# Fitting a minibinder to a DUF1508 protein

The surface covered in this tutorial spans several strands and neighbouring loops of a DUF1508 domain-containing protein from Kutzneria, together with the end of its chain. The binder is a 71-residue miniprotein.

Target sequence: MATPRFQLFASDSAVSWRFMSANNRDLGHAAFAFPDVDSCTAAIRLLCDHIASAVSTTVRAGPRHWAWRLRVGGVDRAVSSRYYERRVEAHNSCRSFQELVRAAGRPELCQMLRWR

Starting binder: QEIELSPAEIEALAERLDAIIQAVAERGGGELRPEDMSPEERRAFEEGVEKARRSAEFRALHPEFFDILLQ

Here is the predicted structure of the unmutated complex.
Amino acid sequence: MATPRFQLFASDSAVSWRFMSANNRDLGHAAFAFPDVDSCTAAIRLLCDHIASAVSTTVRAGPRHWAWRLRVGGVDRAVSSRYYERRVEAHNSCRSFQELVRAAGRPELCQMLRWR
Amino acid sequence: QEIELSPAEIEALAERLDAIIQAVAERGGGELRPEDMSPEERRAFEEGVEKARRSAEFRALHPEFFDILLQ
Repeated sequence: MATPRFQLFASDSAVSWRFMSANNRDLGHAAFAFPDVDSCTAAIRLLCDHIASAVSTTVRAGPRHWAWRLRVGGVDRAVSSRYYERRVEAHNSCRSFQELVRAAGRPELCQMLRWR
Repeated sequence: QEIELSPAEIEALAERLDAIIQAVAERGGGELRPEDMSPEERRAFEEGVEKARRSAEFRALHPEFFDILLQ
């Protein structure tokens, strides 16, 4: 079992993050990519600092599927990495994501995955 | 050629690709370097990424995966 954690993914031109469960499942990821590691890390810290007050929404991802989004300062910062069959499931999963991020706390170091 | 993958198939494919990524990163001390992939891992990864790229649903759920991993 791993610890719930942020992972940074980097290419030559972009950096993004995702949040992994203890079972190594991708629970949610950045709503947009960043130009460098420092800006991505700052975005993670902003999300962590405001996770309890982030505004959650559930949106349709298709005829029978729902996804969640989290907004801080009126801007989408995180989105679910999974579709849910019922709206209530998406809502509950967003709450669980928020609790896991809150419990993980502000990361000092993030695992960096970069292809060369 | 677009393909449709169910949510369960998307999760399974993502898990397979991530298992390869984790193994390669562990051997590379936290870095993902193509030279740390075995030939079998490279074939499996390339096949899985090609399948994932053909799914609009996979791309929507894991956009960072493609923007970052697929240079």

All structures and outcomes here come from a structural model and remain unverified by experiment.

Each mutant is made from, and compared with, the best design so far, called the template. Target residues are labelled as such; all others belong to the binder.

## 1. D18N, L32I and E64F

Problem: Is predicted binding lower or higher after D18N, L32I and E64F?

Solution: Much higher, and this mutant becomes the template. The starting binder has no reliable pose. Now N18, in helix 1, hydrogen-bonds to target R18. Loop residue I32 rests on target L113 and W115 and pairs its backbone with target R114 and R116. In another loop, F64 lies against target F9, S16, A31, F32 and A33, a mostly nonpolar patch that plausibly suits a ring better than a carboxylate. No single mutation can claim the gain.

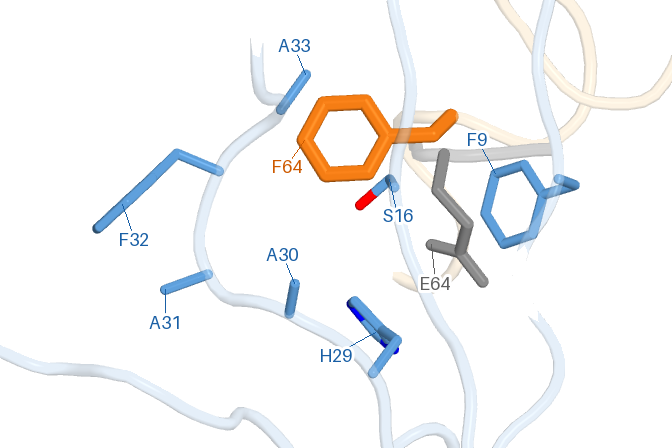
E64F near target F9, A31, F32 and A33, with the old side chain gray, the new one orange and target residues blue. Each close-up shows one of several predicted models, with close polar atoms joined by dashes; the text counts only contacts that most of the models share.

## 2. E31V and F64G

Problem: How do E31V and F64G look for binding in the model?

Solution: Poor; binding deteriorates. Valine cannot keep the salt bridge from loop residue E31 to target R116. Glycine gives up the ring's packing, making a backbone hydrogen bond to target S81 instead. The binder shifts, and helix 1 loses contacts with target H65 and Y83.

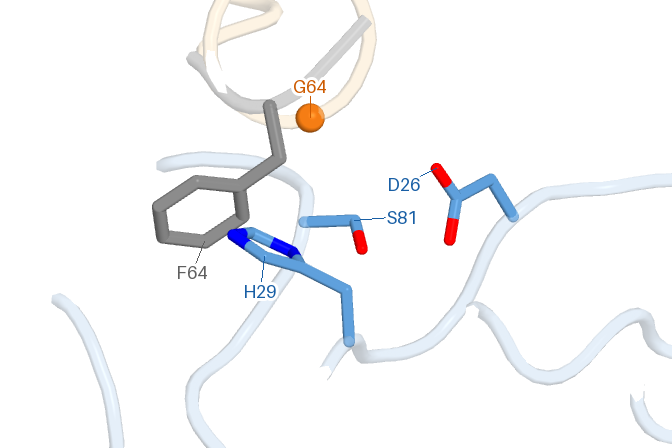
F64G near target D26, H29 and S81, with the old binder overlaid on the new pose.

## 3. Q22Y and D67N

Problem: Are Q22Y and D67N a predicted help, a hindrance or neither?

Solution: A serious hindrance. In helix 1, Y22 keeps glutamine's contact with target N24, adds target M20 and hydrogen-bonds to target Q7. Loop position 67 loses only a faint touch on target S11. These local changes do not explain the drop, though elsewhere P34 and M37 leave target W115 and I68 leaves target F9.

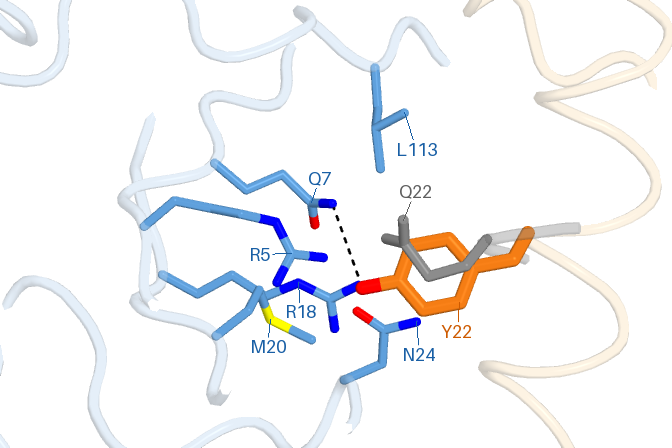
Q22Y near target Q7, M20 and N24.

## 4. E11K, G30A and L61F

Problem: What is the expected effect of E11K, G30A and L61F?

Solution: They are expected to diminish binding greatly. In helix 1, E11 forms a salt bridge with target R82, whereas lysine sets positive against positive, a likely cost. Loop position 30 moves its backbone hydrogen bond from target R114 to target M112. F61, in helix 3, keeps leucine's contacts with target S81, R82 and Y83.

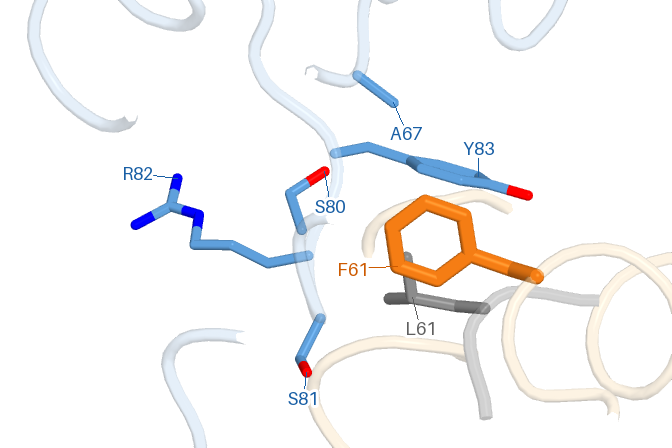
L61F near target S81, R82 and Y83.

## 5. I10E, R33Q and Q71E

Problem: Does modelled binding rise or fall after I10E, R33Q and Q71E?

Solution: It falls. I10, in helix 1, sits against target Y83, which glutamate only grazes; that ring probably prefers a hydrocarbon neighbour. Loop position 33 still touches target R116. At the binder's tip, E71 adds hydrogen bonds to target S11 and S13, without rescuing the mutant.

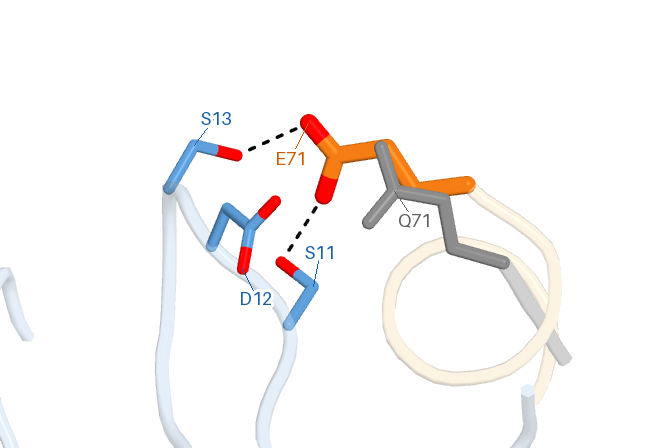
Q71E near target S11, D12 and S13.

## 6. E15R, A60P and L70I

Problem: How do the predictions look for E15R, A60P and L70I?

Solution: Very poor, with no dependable pose left. In the template, E15 of helix 1 forms a salt bridge with target R25, A60 brushes target Y83, and L70 in the tail leans on target W115. Arginine could repel target R25 and proline could disturb helix 3, but their effects cannot be separated.

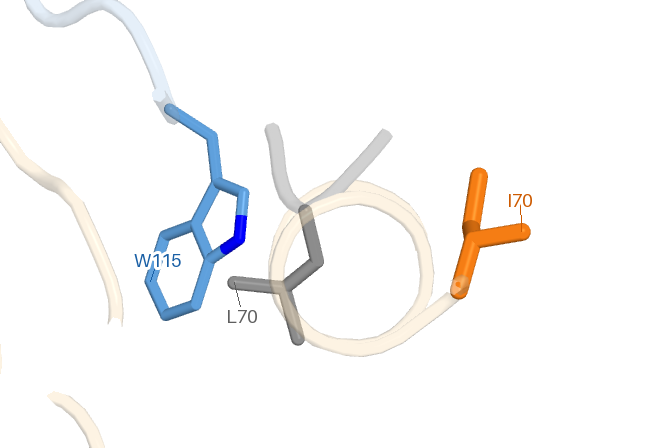
L70I beside target W115, with the mutant overlaid on the template's pose.

## 7. P34Y and D67L

Problem: What is the computed verdict on P34Y and D67L: help, hindrance or neither?

Solution: A major hindrance. Loop residue Y34 touches target W115 as proline does, and L67 gains packing on target F9 and A14. However, helix 1 loses its hold on target Y83 and the salt bridge from E11 to target R82. Those distant losses may outweigh the local gain.

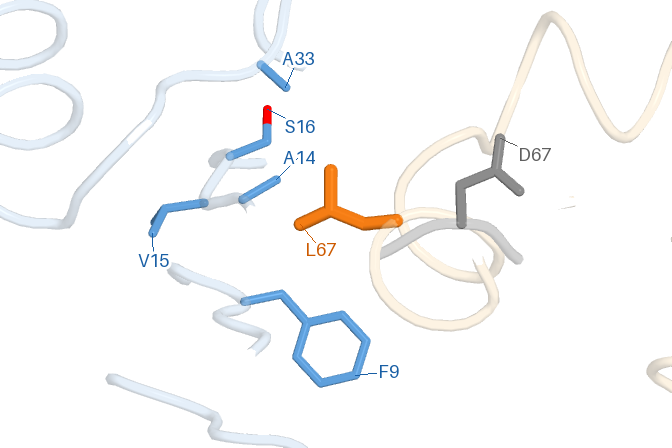
D67L near target F9 and A14.

## 8. P7Q, Q22M and F64H

Problem: What should we expect from P7Q, Q22M and F64H?

Solution: Weaker predicted binding. In helix 1, position 7 trades packing on target H65 and Y83 for a hydrogen bond to target E85, and M22 meets target Q7 and L113 instead of target N24. The more polar H64 leaves phenylalanine's patch for target H29. As in the F64G mutant, the pose moves, suggesting that phenylalanine helps anchor it.

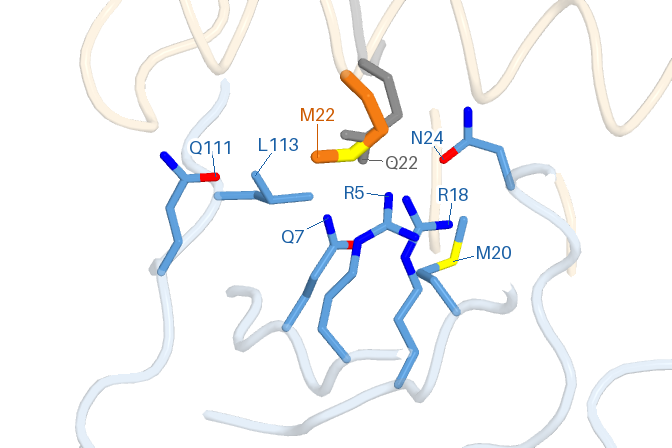
Q22M near target Q7, N24 and L113.

## 9. N18F and E31L

Problem: Is predicted binding lower or higher after N18F and E31L?

Solution: Lower. F18 touches target R18 without asparagine's hydrogen bond, and L31 touches target R116 without glutamate's salt bridge. Nonpolar contact seems a poor substitute for polar pairing with these arginines. F64 also loses target F9.

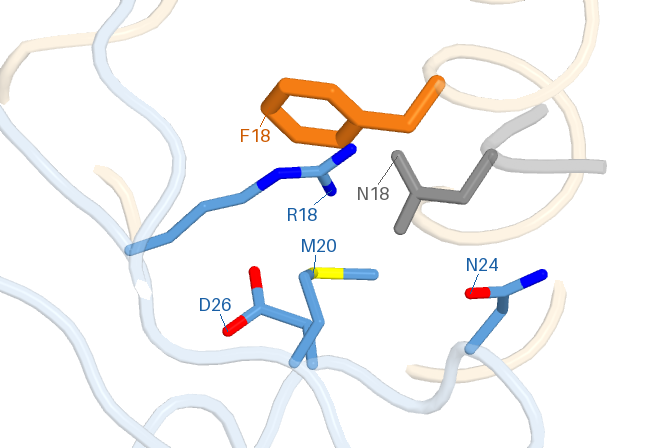
N18F near target R18, M20 and N24.

## 10. E15Q, N18A and P34D

Problem: How do E15Q, N18A and P34D look for modelled binding?

Solution: Very poor; it deteriorates sharply. Neutral Q15 gives up the salt bridge to target R25, short A18 cannot hydrogen-bond to target R18, and charged D34 loses proline's packing on target W115. Each now scarcely reaches its partner, so all may contribute.

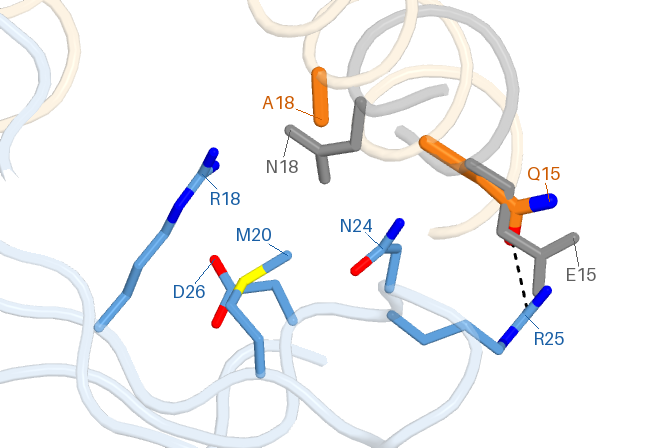
N18A and E15Q near target R18 and R25.

## 11. F45R and L61A

Problem: Would F45R and L61A be predicted to help, hinder or do neither?

Solution: To hinder severely, leaving no trustworthy pose. In the template, F45 of helix 2 lies against target W115, and L61 against target S81, R82 and Y83. Putting a charge at the first site and trimming the second probably undermines hydrophobic packing at both.

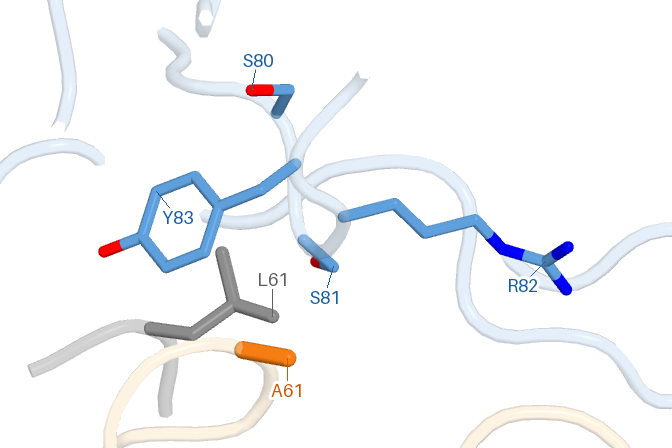
L61A near target S81, R82 and Y83.

## 12. L61D, F64T and I68M

Problem: What is the expected effect of L61D, F64T and I68M on binding?

Solution: A large decline is expected. D61 keeps just a trace of contact with target S81, and small T64 leaves the nonpolar patch for target H29. In the tail, M68 retains target F9 but exchanges target A10, A14 and V15 for target R18 and L113. Once more, the pose shifts in a mutant lacking F64.

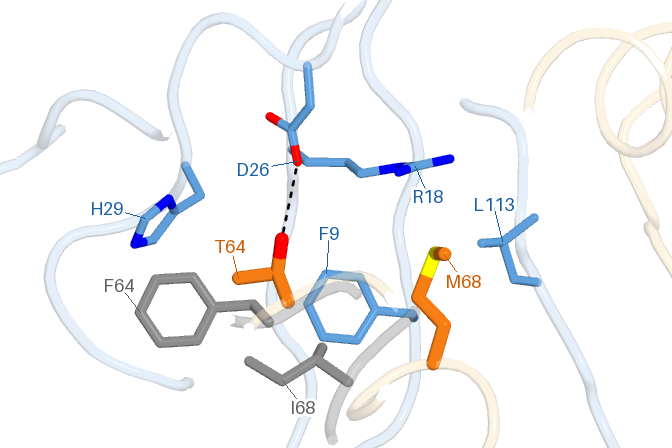
I68M and F64T near target F9, R18, H29 and L113, with the old binder overlaid on the new pose.

## 13. M37F and H62N

Problem: Is computed binding weaker or stronger after M37F and H62N?

Solution: Much weaker. Both sit in loops. Flexible M37 reaches target W115, while the rigid phenylalanine finds no lasting partner, so hydrophobicity alone seems insufficient. The smaller N62 retains little of histidine's contact with target S81. Helix 1 also loses packing on target H65 and Y83.

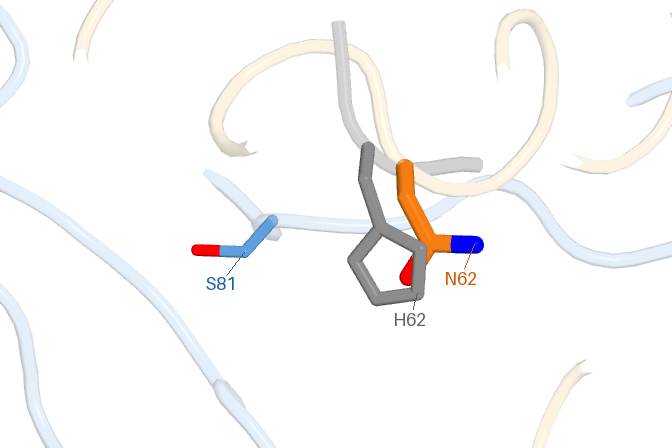
H62N beside target S81, with the old binder overlaid on the new pose.

## 14. E15Q, L61Q and Q71D

Problem: How do E15Q, L61Q and Q71D look in the model?

Solution: Very poor for binding. Q15 again forfeits the salt bridge to target R25. Polar Q61 keeps target Y83 but loses target S81 and R82, and D71 lets go of target S11. Lost charge pairing and thinner packing may both matter.

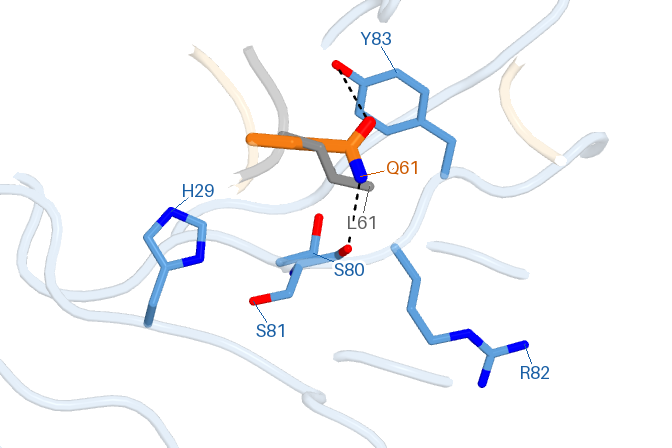
L61Q near target S81, R82 and Y83.

## 15. P34Q, L61M and P63D

Problem: Are P34Q, L61M and P63D a predicted help, a hindrance or neither?

Solution: A considerable hindrance. Q34 leaves target W115, and loop position 63 moves from target H29 to target S81. M61, though nonpolar, only skims target R82 and Y83, hinting that leucine's shape matters. Replacing the prolines may also loosen their loops.

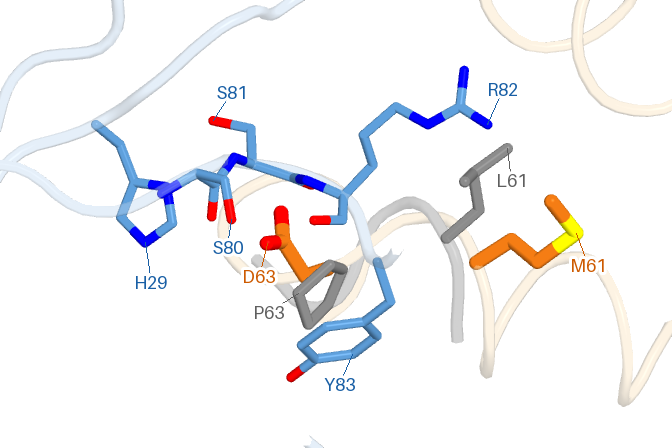
L61M and P63D near target H29, S81, R82 and Y83, with the old binder overlaid on the new pose.

## 16. E31D and P63N

Problem: What effect should E31D and P63N have?

Solution: They are expected to weaken binding greatly. D31 preserves the salt bridge to target R116, but N63 loses proline's contact with target H29. Elsewhere, M37 and L70 leave target W115, and R33 sits near the like charge of target R116. Keeping the acid is apparently not enough.

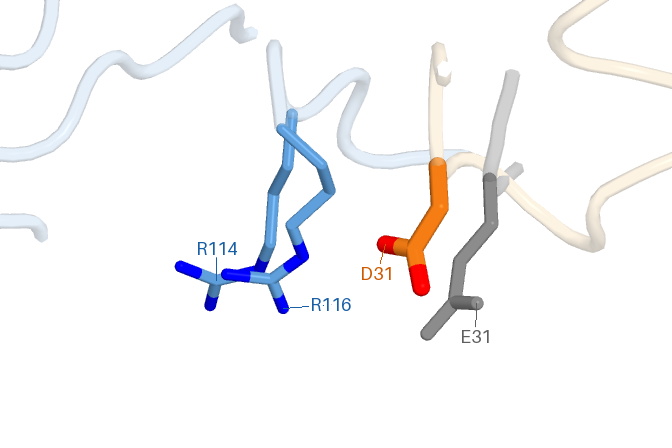
E31D near target R114 and R116.

## 17. N18Q, E31R and P34L

Problem: Is predicted binding lower or higher after N18Q, E31R and P34L?

Solution: Far lower. Q18 keeps the hydrogen bond to target R18 and adds contact with target M20. R31 replaces the salt bridge with a hydrogen bond to the backbone of target R116 and brings positive charge near target R114. L34 loses target W115. Repulsion and lost packing are the likelier causes.

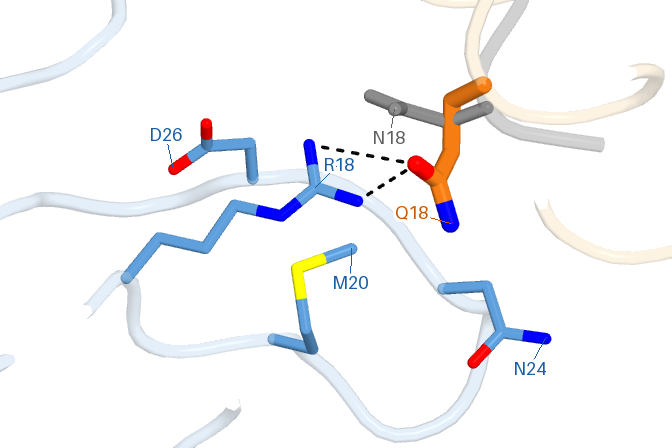
N18Q near target R18 and M20.

## 18. I10L and E15D

Problem: How do I10L and E15D look for modelled binding?

Solution: Promising: binding improves, and this mutant becomes the template. L10 packs against target Y83 as isoleucine does. The shorter D15 keeps the salt bridge to target R25 and adds another to target R82, a plausible but unisolated source of the gain. The backbone of L5 gains a hydrogen bond to target H65, while that of E57 loses one to target Y83.

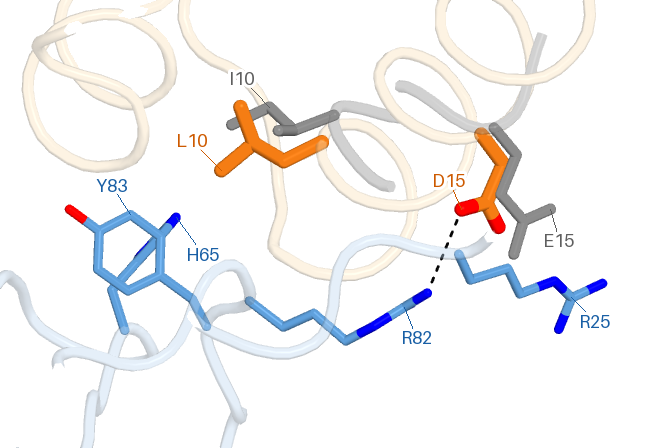
E15D and I10L near target R25, R82 and Y83.

## 19. P7D, E11D and I32L

Problem: What is the computed verdict on P7D, E11D and I32L: help, hindrance or neither?

Solution: A hindrance. D7 hydrogen-bonds to target H65 but loses proline's packing on target Y83 and E85. D11 keeps the salt bridge to target R82. L32 retains the backbone pairing and target W115 but misses target L113, suggesting that isoleucine's branching fits better. L5 and L61 also lose backbone hydrogen bonds to the target.

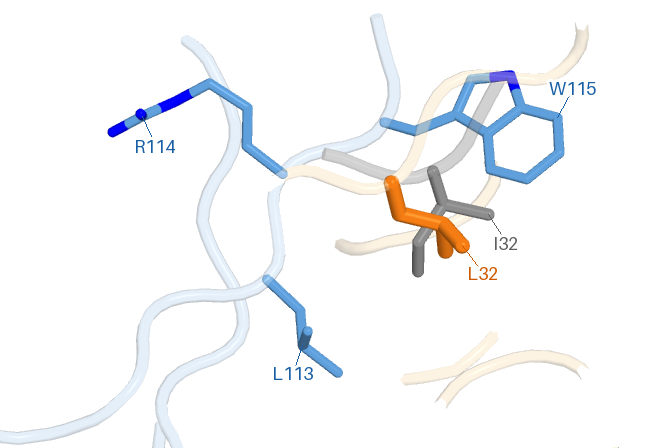
I32L near target L113, R114 and W115.

## What this target wants

The best design is mutant 18, carrying I10L, E15D, D18N, L32I and E64F. It has a confidently modelled interface and is predicted to bind far better than the starting binder.

Final binder: QEIELSPAELEALADRLNAIIQAVAERGGGEIRPEDMSPEERRAFEEGVEKARRSAEFRALHPFFFDILLQ

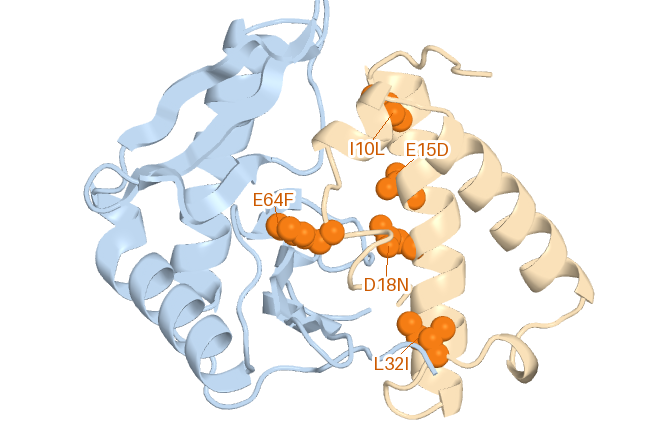
The final complex, with the target pale blue, the binder pale orange and side chains that differ from the start as orange spheres.

Because the mutations come in groups, preferences at single positions are inferences.

The predictions favor nonpolar side chains against the target's aromatic residues. F64 covers the patch around target F9 and F32, with I68 and L69 also on target F9. P7, L10 and L61 meet target Y83. I32, P34, M37, F45 and L70 gather around target W115, while the backbone at G30 and I32 pairs with the end of the target chain.

They also favor acidic or polar partners for the target's arginines: E11 for target R82, D15 for target R25 and R82, E31 for target R116, and hydrogen-bonding N18 for target R18.

They disfavor positive charge at positions 11, 15 and 31, removing the acid at 15 or 31, and small or polar replacements for F64. Every mutant replacing L61, P7, P34 or P63 is predicted to bind less well, even when the substitute is nonpolar. In these models, a new local contact is worth having only if the rest of the interface stays in place.